Our target was a DUF2958 domain-containing protein from Sulfurimonas, possibly just one domain of it. Its site spanned strands, loops and a helix, mixing aromatic side chains with acidic ones.

The target sequence: MQLMTKELEKIIPAMYSDEDTKLENKTVYTKFFIHNWMWWILEYSKEDRLFFAYVQGQSDELGYVSLDELENLEVNGLRVERDLHFAPTRYGDIKELKC

The starting binder, a 73-residue miniprotein: GEAEFESAELEILPDGTRVYVLTFRLKSGERETVRITEEAIRQFGSAHVPSNLSRRDKRAVLMVILALRRRLQ

In silico complex, binder last:
Amino acid sequence: MQLMTKELEKIIPAMYSDEDTKLENKTVYTKFFIHNWMWWILEYSKEDRLFFAYVQGQSDELGYVSLDELENLEVNGLRVERDLHFAPTRYGDIKELKC
Amino acid sequence: GEAEFESAELEILPDGTRVYVLTFRLKSGERETVRITEEAIRQFGSAHVPSNLSRRDKRAVLMVILALRRRLQ
């Protein structure tokens, strides 16, 4: 499935443009997942094809992930998918991320 | 990013482990080195980037790791 769309490119902030916003108040625009790994997308660089995201899997933390690597990843016959039911949501309001 | 990549040197440890020593010049003018095994370079993700670096320095390191990963495939 297509992970990055023209619609998402229009709404996801450029790299560093939301840097001064605390994580709790950042907007998550889309979510990618494979198995127990999840990427909560915060910023995107079109030039580098690179996301800044909250990354869940082995260690839960802010980090970067390459769009090219996501598109090519296959684990046990599964590929990365985009959550089509996810709407842009404030990080602090996402129930799955509340402890 | 803020850090500029300068060099990658391959070090082979006594046990045969292949370690890349990456040298970056920070905005301060100081040099920072990142040591990463070839095995770690081949793994998906950014967990191998030092967590103590600034956000921009982490990106700079990751971009070099991604370039190395492509060359090793």

This binder met the target through a loop and its second helix. Nothing was measured: all structures and effects on binding were computed. Each trial began from the best design so far, which I'll call the template.

## Trial 1: Arg56Leu and Arg69Met

We began with two arginines on the binder's helix. Arg56 lay against the target's Tyr16 and formed a salt bridge with Glu19, while Arg69 paired with the target's Glu69. The predicted verdict on Arg56Leu with Arg69Met was sharply reduced binding.

The variant could not be placed reliably on the target. Losing positive charge opposite an acidic surface may have hurt, though we couldn't apportion the blame. The template stayed.

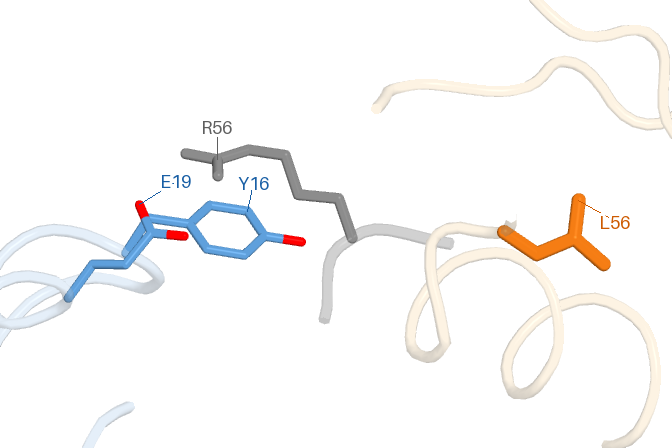
Arg56Leu laid onto the earlier pose near Tyr16 and Glu19, with the old side chain gray, the new one orange and target residues blue. Dashes in these pictures mark polar contacts in a single prediction; the description keeps to bonds found in a majority of the models.

## Trial 2: Leu62Trp

The binder's Leu62, on the same helix, rested on the target's Tyr64. Judged against the template, Leu62Trp conferred diminished predicted binding.

Tryptophan still reached Tyr64, but the binder's Arg55 no longer nestled against that ring. The larger side chain probably crowded the arrangement around it, and we kept leucine.

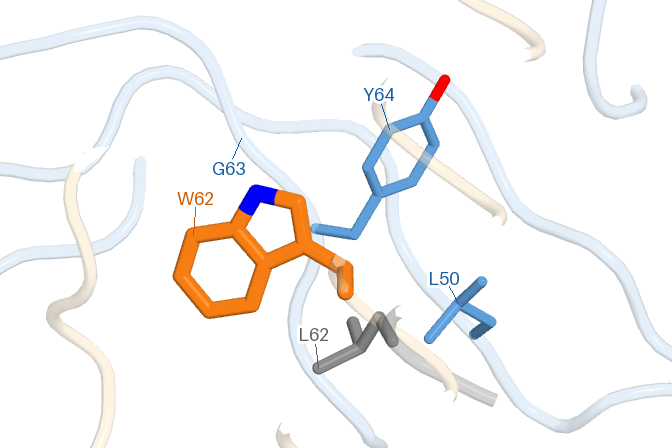
Leu62Trp with the target's Leu50, Gly63 and Tyr64.

## Trial 3: Phe44Met and Arg69Trp

In the binder's loop, Phe44 touched the target's Trp39, Glu69, Leu70 and Leu73. On the helix, Arg69 had its salt bridge to Glu69. The computed effect of Phe44Met with Arg69Trp was an improvement.

Methionine kept those neighbours except Leu70, and tryptophan spread across the target's Asp68, Glu69 and Asn72. The binder's Gly45 and Ser46 gained backbone hydrogen bonds to Glu69, and Ser46 met Val65. Perhaps flexible methionine let the loop settle, or the broad ring repaid the lost salt bridge. Neither could take sole credit, and both entered the template.

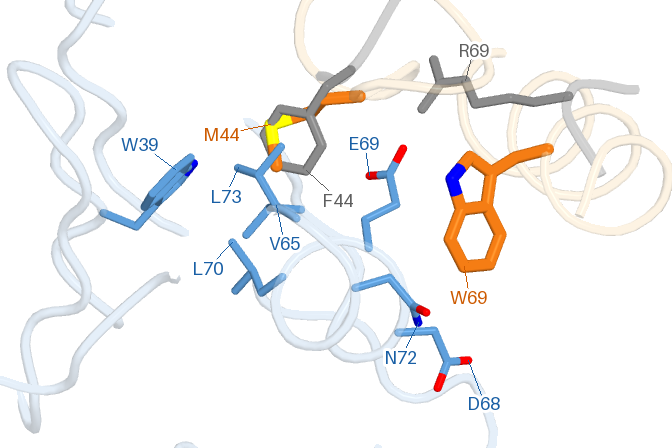
Phe44Met and Arg69Trp with the target's Trp39, Val65, Asp68, Glu69, Leu70, Asn72 and Leu73.

## Trial 4: Arg59Glu and Leu66Ile

The binder's helical Arg59 lay along the target's Tyr16, Leu50 and Tyr64 and formed a salt bridge with Asp48. Leu66, further along, touched the target's Ser66 and Glu69. The verdict on Arg59Glu with Leu66Ile was weaker modelled binding.

Isoleucine kept leucine's partners. Glutamate hydrogen-bonded to Tyr16, but put a negative charge beside Asp48. Trading attraction for repulsion seemed the likelier cause, although it wasn't isolated. Neither mutation was kept.

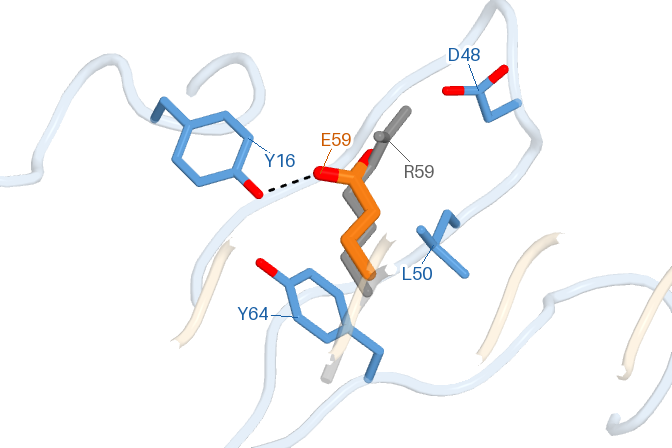
Arg59Glu with the target's Tyr16, Asp48, Leu50 and Tyr64.

## Trial 5: Arg56Lys and Leu66Tyr

These mutations replaced the binder's Arg56, partner of Tyr16 and Glu19, and Leu66, which faced the target's Ser66 and Glu69. Against the template, the pair conferred greatly diminished predicted binding.

Lysine stayed on Tyr16 but lost the salt bridge, so positive charge alone did not preserve it. Tyrosine hydrogen-bonded to Asp68, while the binder's Trp69 left Glu69 and Arg55 lost its backbone hydrogen bond to Tyr64. Shorter reach at 56 or extra bulk at 66 could have been responsible, and the template stood.

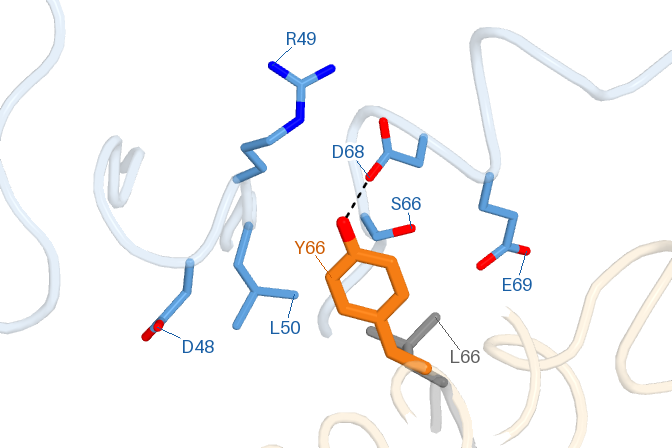
Leu66Tyr with the target's Asp48, Leu50, Ser66, Asp68 and Glu69.

## Trial 6: Gly45Asp and Arg59Tyr

The binder's Gly45 hydrogen-bonded through its backbone to the target's Glu69, and Arg59 bridged to Asp48. The expected effect of Gly45Asp with Arg59Tyr on binding was a large reduction.

No trustworthy arrangement of the complex emerged. Aspartate might have been repelled by Glu69, and tyrosine could not supply a salt bridge, but both explanations remained conjecture. We dropped the pair.

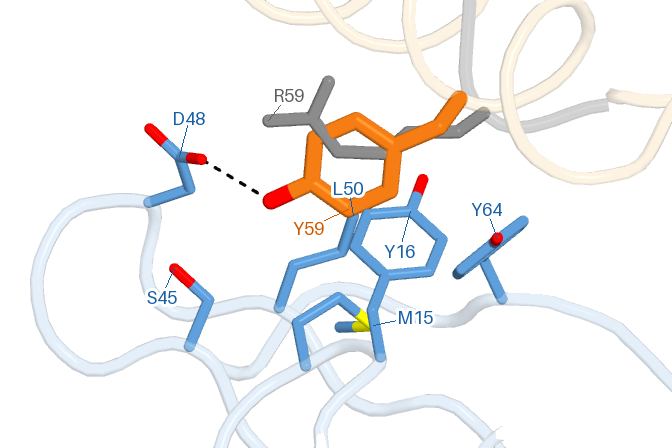
Arg59Tyr with the target's Met15, Tyr16, Asp48, Leu50 and Tyr64.

## Trial 7: Met44Gln and Arg59Gln

The binder's Met44 sat against the target's Trp39, Glu69 and Leu73, while Arg59 combined nonpolar contacts with its bridge to Asp48. The predicted verdict on two glutamines here was reduced binding.

Gln44 only grazed the target, as might happen when an amide faces a largely hydrophobic patch. Gln59 kept Tyr16, Leu50 and Tyr64 and hydrogen-bonded to Tyr16, but lacked the salt bridge. Either loss could have mattered, and the template was unchanged.

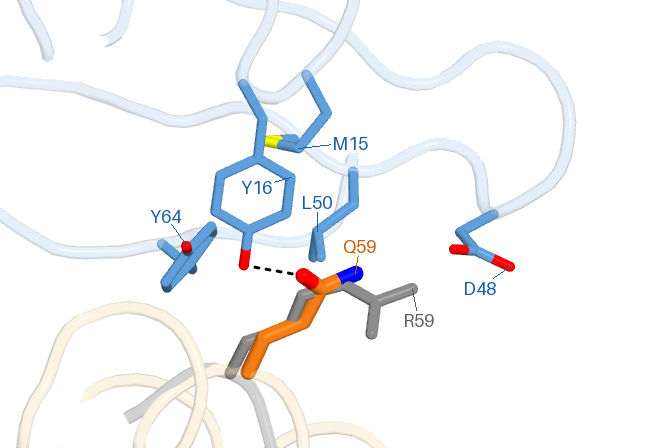
Arg59Gln with the target's Met15, Tyr16, Asp48, Leu50 and Tyr64.

## Trial 8: Ser51Lys

Ser51, in the binder's loop, just brushed the target's Ser59 and Glu61. Judged against the template, Ser51Lys conferred essentially no change in predicted binding.

Lysine hydrogen-bonded to Ser59 and leaned on Glu61, but the binder's Lys58 lost its salt bridge to that glutamate. Gain and loss may have cancelled, so serine stayed.

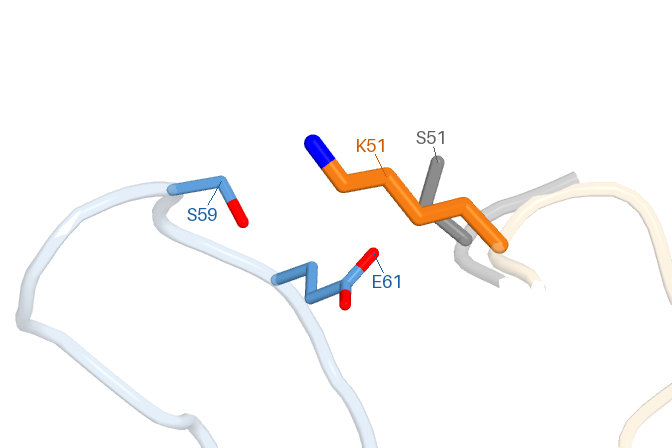
Ser51Lys with the target's Ser59 and Glu61.

## Trial 9: Ser46Glu

The loop's Ser46 touched the target's Val65 and hydrogen-bonded to Glu69 through both backbone and side chain. The computed effect of Ser46Glu on binding was a steep reduction.

Those contacts vanished, leaving one carboxylate close to another, and the binder's Ala47 came away from Trp37. A small hydroxyl apparently suited this spot in a way that a longer, acidic side chain could not. We kept serine.

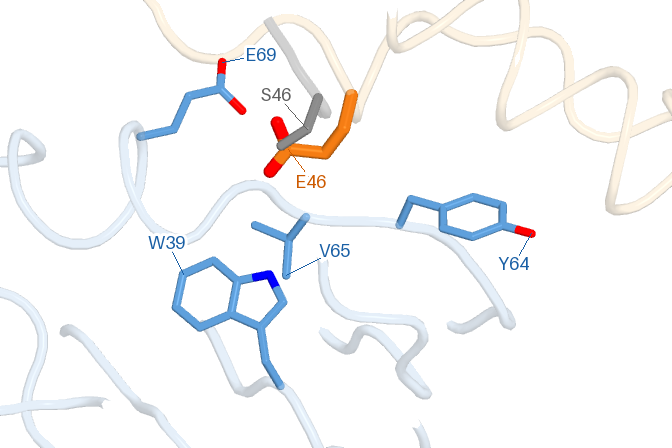
Ser46Glu with the target's Trp39, Tyr64, Val65 and Glu69.

## Trial 10: Met44Trp and Ser46Arg

Both mutations enlarged binder loop residues: Met44, beside the target's Trp39 and Leu73, and Ser46, bonded to Glu69. The verdict on the pair was much weaker modelled binding.

Tryptophan made only a glancing contact with Glu69. Arginine, despite its complementary charge, lay against Trp37 instead of pairing with that glutamate. The loop probably lacked room for one or both, and neither was carried forward.

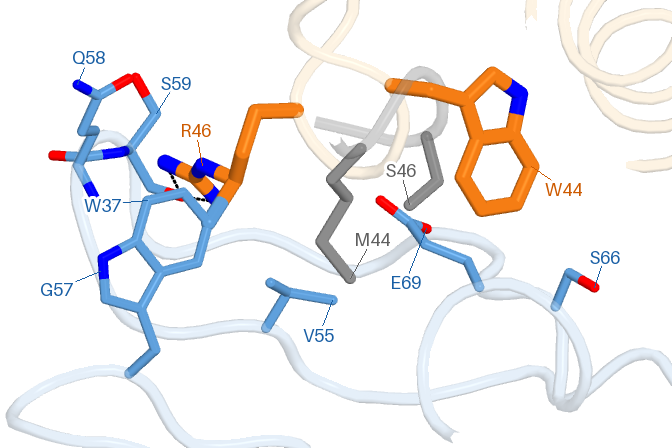
Met44Trp and Ser46Arg with the target's Trp37, Val55, Gln58, Ser66 and Glu69.

## Trial 11: Leu62Arg

We returned to the binder's Leu62, seated on the target's Tyr64. Relative to the template, Leu62Arg conferred diminished predicted binding.

Arginine kept that contact, hydrogen-bonded to the Tyr64 backbone and formed a salt bridge with Glu69. However, the binder's Gly45 and Ser46 lost their backbone bonds to Glu69, so arginine may have competed with the loop for it. Like tryptophan, this larger residue seemed to disturb its neighbours. Leucine remained.

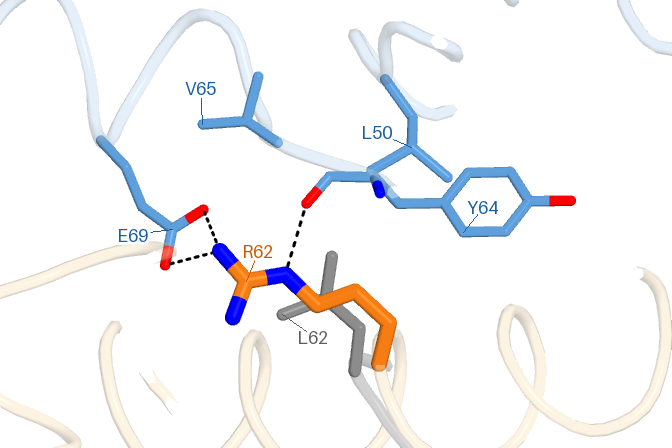
Leu62Arg with the target's Leu50, Tyr64, Val65 and Glu69.

## Trial 12: Arg70Gln

Arg70, near the end of the binder's helix, had only slight contact with the target's Asp68. The expected effect of Arg70Gln on binding was neutral.

Glutamine found no lasting partner, suggesting that the arginine had contributed little. The template stayed as it was.

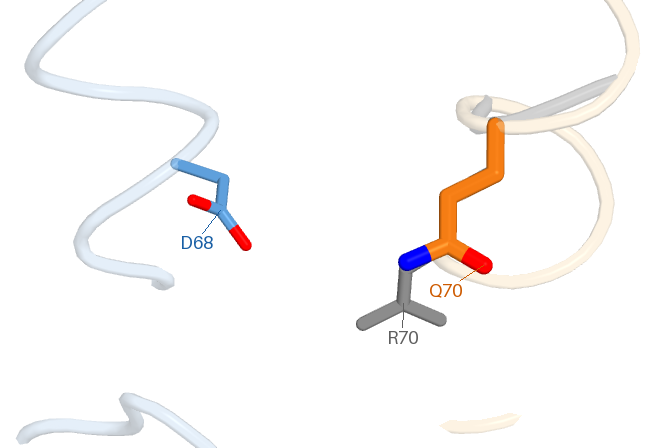
Arg70Gln with the target's Asp68.

## Trial 13: Gly45Pro

The binder's Gly45 offered the target's Glu69 a backbone hydrogen bond. The predicted verdict on Gly45Pro was improved binding.

Proline, which has no backbone NH, gave up that bond and rested against Glu69 instead, while the binder's Leu66 lost touch with it. Further along the loop, Ala47 gained a backbone hydrogen bond to the target's Gln58, and Ser51 bonded to Glu61. Proline restricts the backbone and may have held the loop in a useful shape. It joined the template.

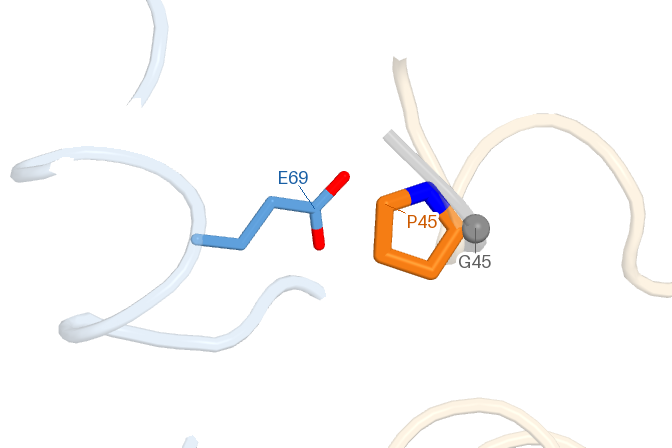
Gly45Pro with the target's Glu69.

## Trial 14: Arg55Glu and Lys58Arg

The binder's helical Arg55 lay among the target's Tyr16, Phe52 and Tyr64, hydrogen-bonding to Tyr64 and pairing with Glu43, though close to positive Lys26. The binder's Lys58 bridged to Glu61, touched Tyr64 and bonded to the backbone of the target's Leu62. Against the template, Arg55Glu with Lys58Arg conferred far weaker predicted binding.

Glu55 retained only Phe52, and Arg58 merely skimmed the target's Leu62. Reversing the charge that faced Glu43 was a plausible cause, but both positions had lost their bonds. We kept neither mutation.

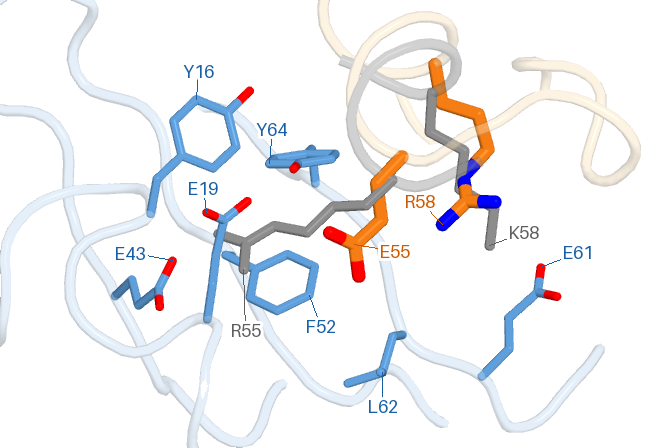
Arg55Glu and Lys58Arg with the target's Tyr16, Glu43, Phe52, Glu61, Leu62 and Tyr64.

## Trial 15: Met44Gly

In this template, the binder's Met44 lay against the target's Trp37 and Trp39. The modelled effect of Met44Gly on binding was a reduction.

Glycine left both rings and scarcely reached Glu69. As a lone mutation, it suggested that methionine's hydrophobic contact was worth having, although a looser backbone could also have contributed. Methionine stayed.

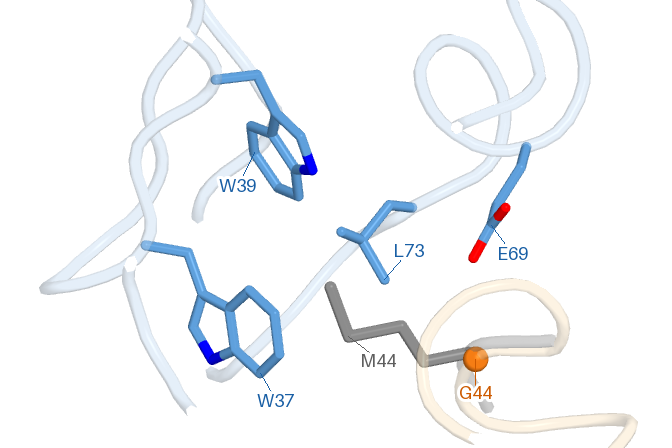
Met44Gly with the target's Trp37, Trp39, Glu69 and Leu73.

## Trial 16: Arg55Tyr

This time the binder's Arg55 changed alone, from its seat among the target's Tyr16, Phe52, Tyr64 and Glu43. The computed verdict on Arg55Tyr was greatly reduced binding.

The binder took a different pose, with tyrosine against the target's Leu23, Lys26, Phe52 and Leu62. Aromatic surroundings were apparently no reason to add a ring, since arginine's salt bridge and hydrogen bonds probably positioned the helix. The template held.

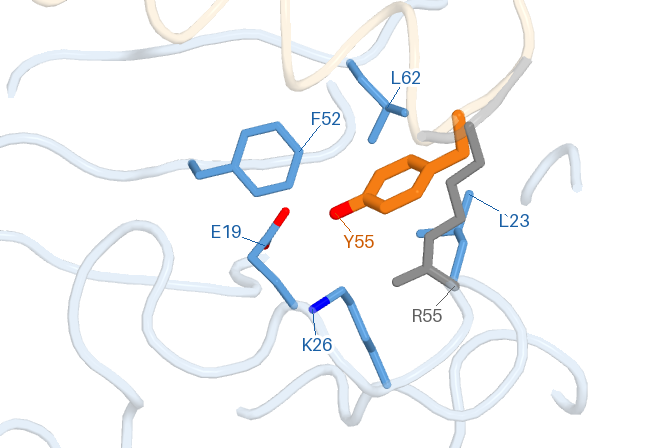
Arg55Tyr, with the old binder laid onto the new pose, near the target's Glu19, Leu23, Lys26, Phe52 and Leu62.

## Trial 17: Ser46Asn and Arg55Phe

The binder's Ser46 held the target's Val65 and Glu69, and Arg55 engaged Glu43 and the aromatic cluster. Judged against the template, Ser46Asn with Arg55Phe conferred much poorer predicted binding.

Again the pose shifted. Phenylalanine found the same neighbours as tyrosine had, and asparagine bonded to the backbone of the target's Glu61 and Leu62. The resemblance suggested that losing Arg55 could explain the shift, leaving asparagine's share unknown. Both were set aside.

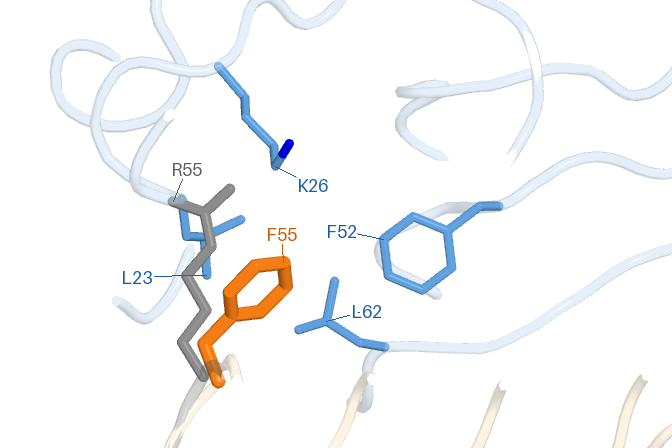
Arg55Phe, with the old binder laid onto the new pose, near the target's Leu23, Lys26, Phe52 and Leu62.

## Trial 18: Arg70Lys

The binder's Arg70 still only brushed the target's Asp68. The predicted effect of Arg70Lys on binding was neutral.

Lysine's contact was equally faint. Together with the glutamine result, this suggested a tolerant position at the rim of the interface. Arginine stayed.

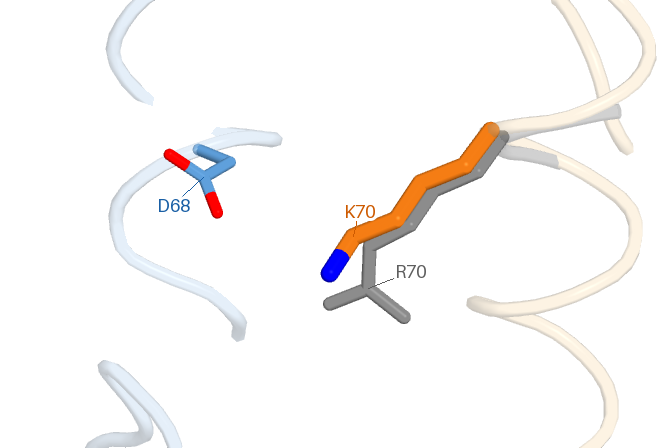
Arg70Lys with the target's Asp68.

## What the predictions favored

The best design overall came from trial 13 and carried Phe44Met, Gly45Pro and Arg69Trp. It was predicted to bind far better than the starting design, with a confidently modelled interface.

Its sequence: GEAEFESAELEILPDGTRVYVLTFRLKSGERETVRITEEAIRQMPSAHVPSNLSRRDKRAVLMVILALWRRLQ

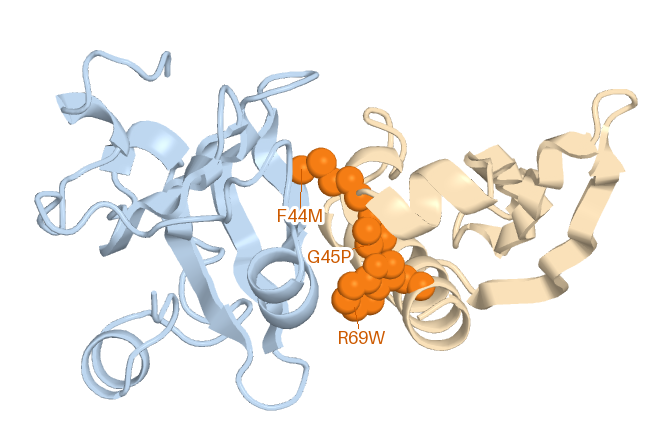
The final complex, with the target pale blue, the binder pale orange and side chains that differ from the start as orange spheres.

So what did this target want? On the binder's helix, the predictions favored long, positive side chains that could lie along aromatic rings and still reach an acid. Arg55, paired with the target's Glu43, was the clearest case. Arg56 with Glu19, Lys58 with Glu61 and Arg59 with Asp48 fitted that picture, though they were only changed alongside other residues. Modest aliphatic side chains suited binder positions 62 and, less certainly, 66. Tryptophan at 69, introduced together with Met44, covered the target's Asp68, Glu69 and Asn72.

In the binder's loop, the predictions favored a flexible hydrophobic residue at 44 against the target's Trp37 and Trp39, proline at 45, and a small serine at 46 bonded to Glu69. Positions 51 and 70 tolerated the changes tried. What the predictions argued against were acids facing the target's acids, rings in place of Arg55, extra bulk at binder positions 46 and 62, and new salt bridges bought at the expense of the loop's hold.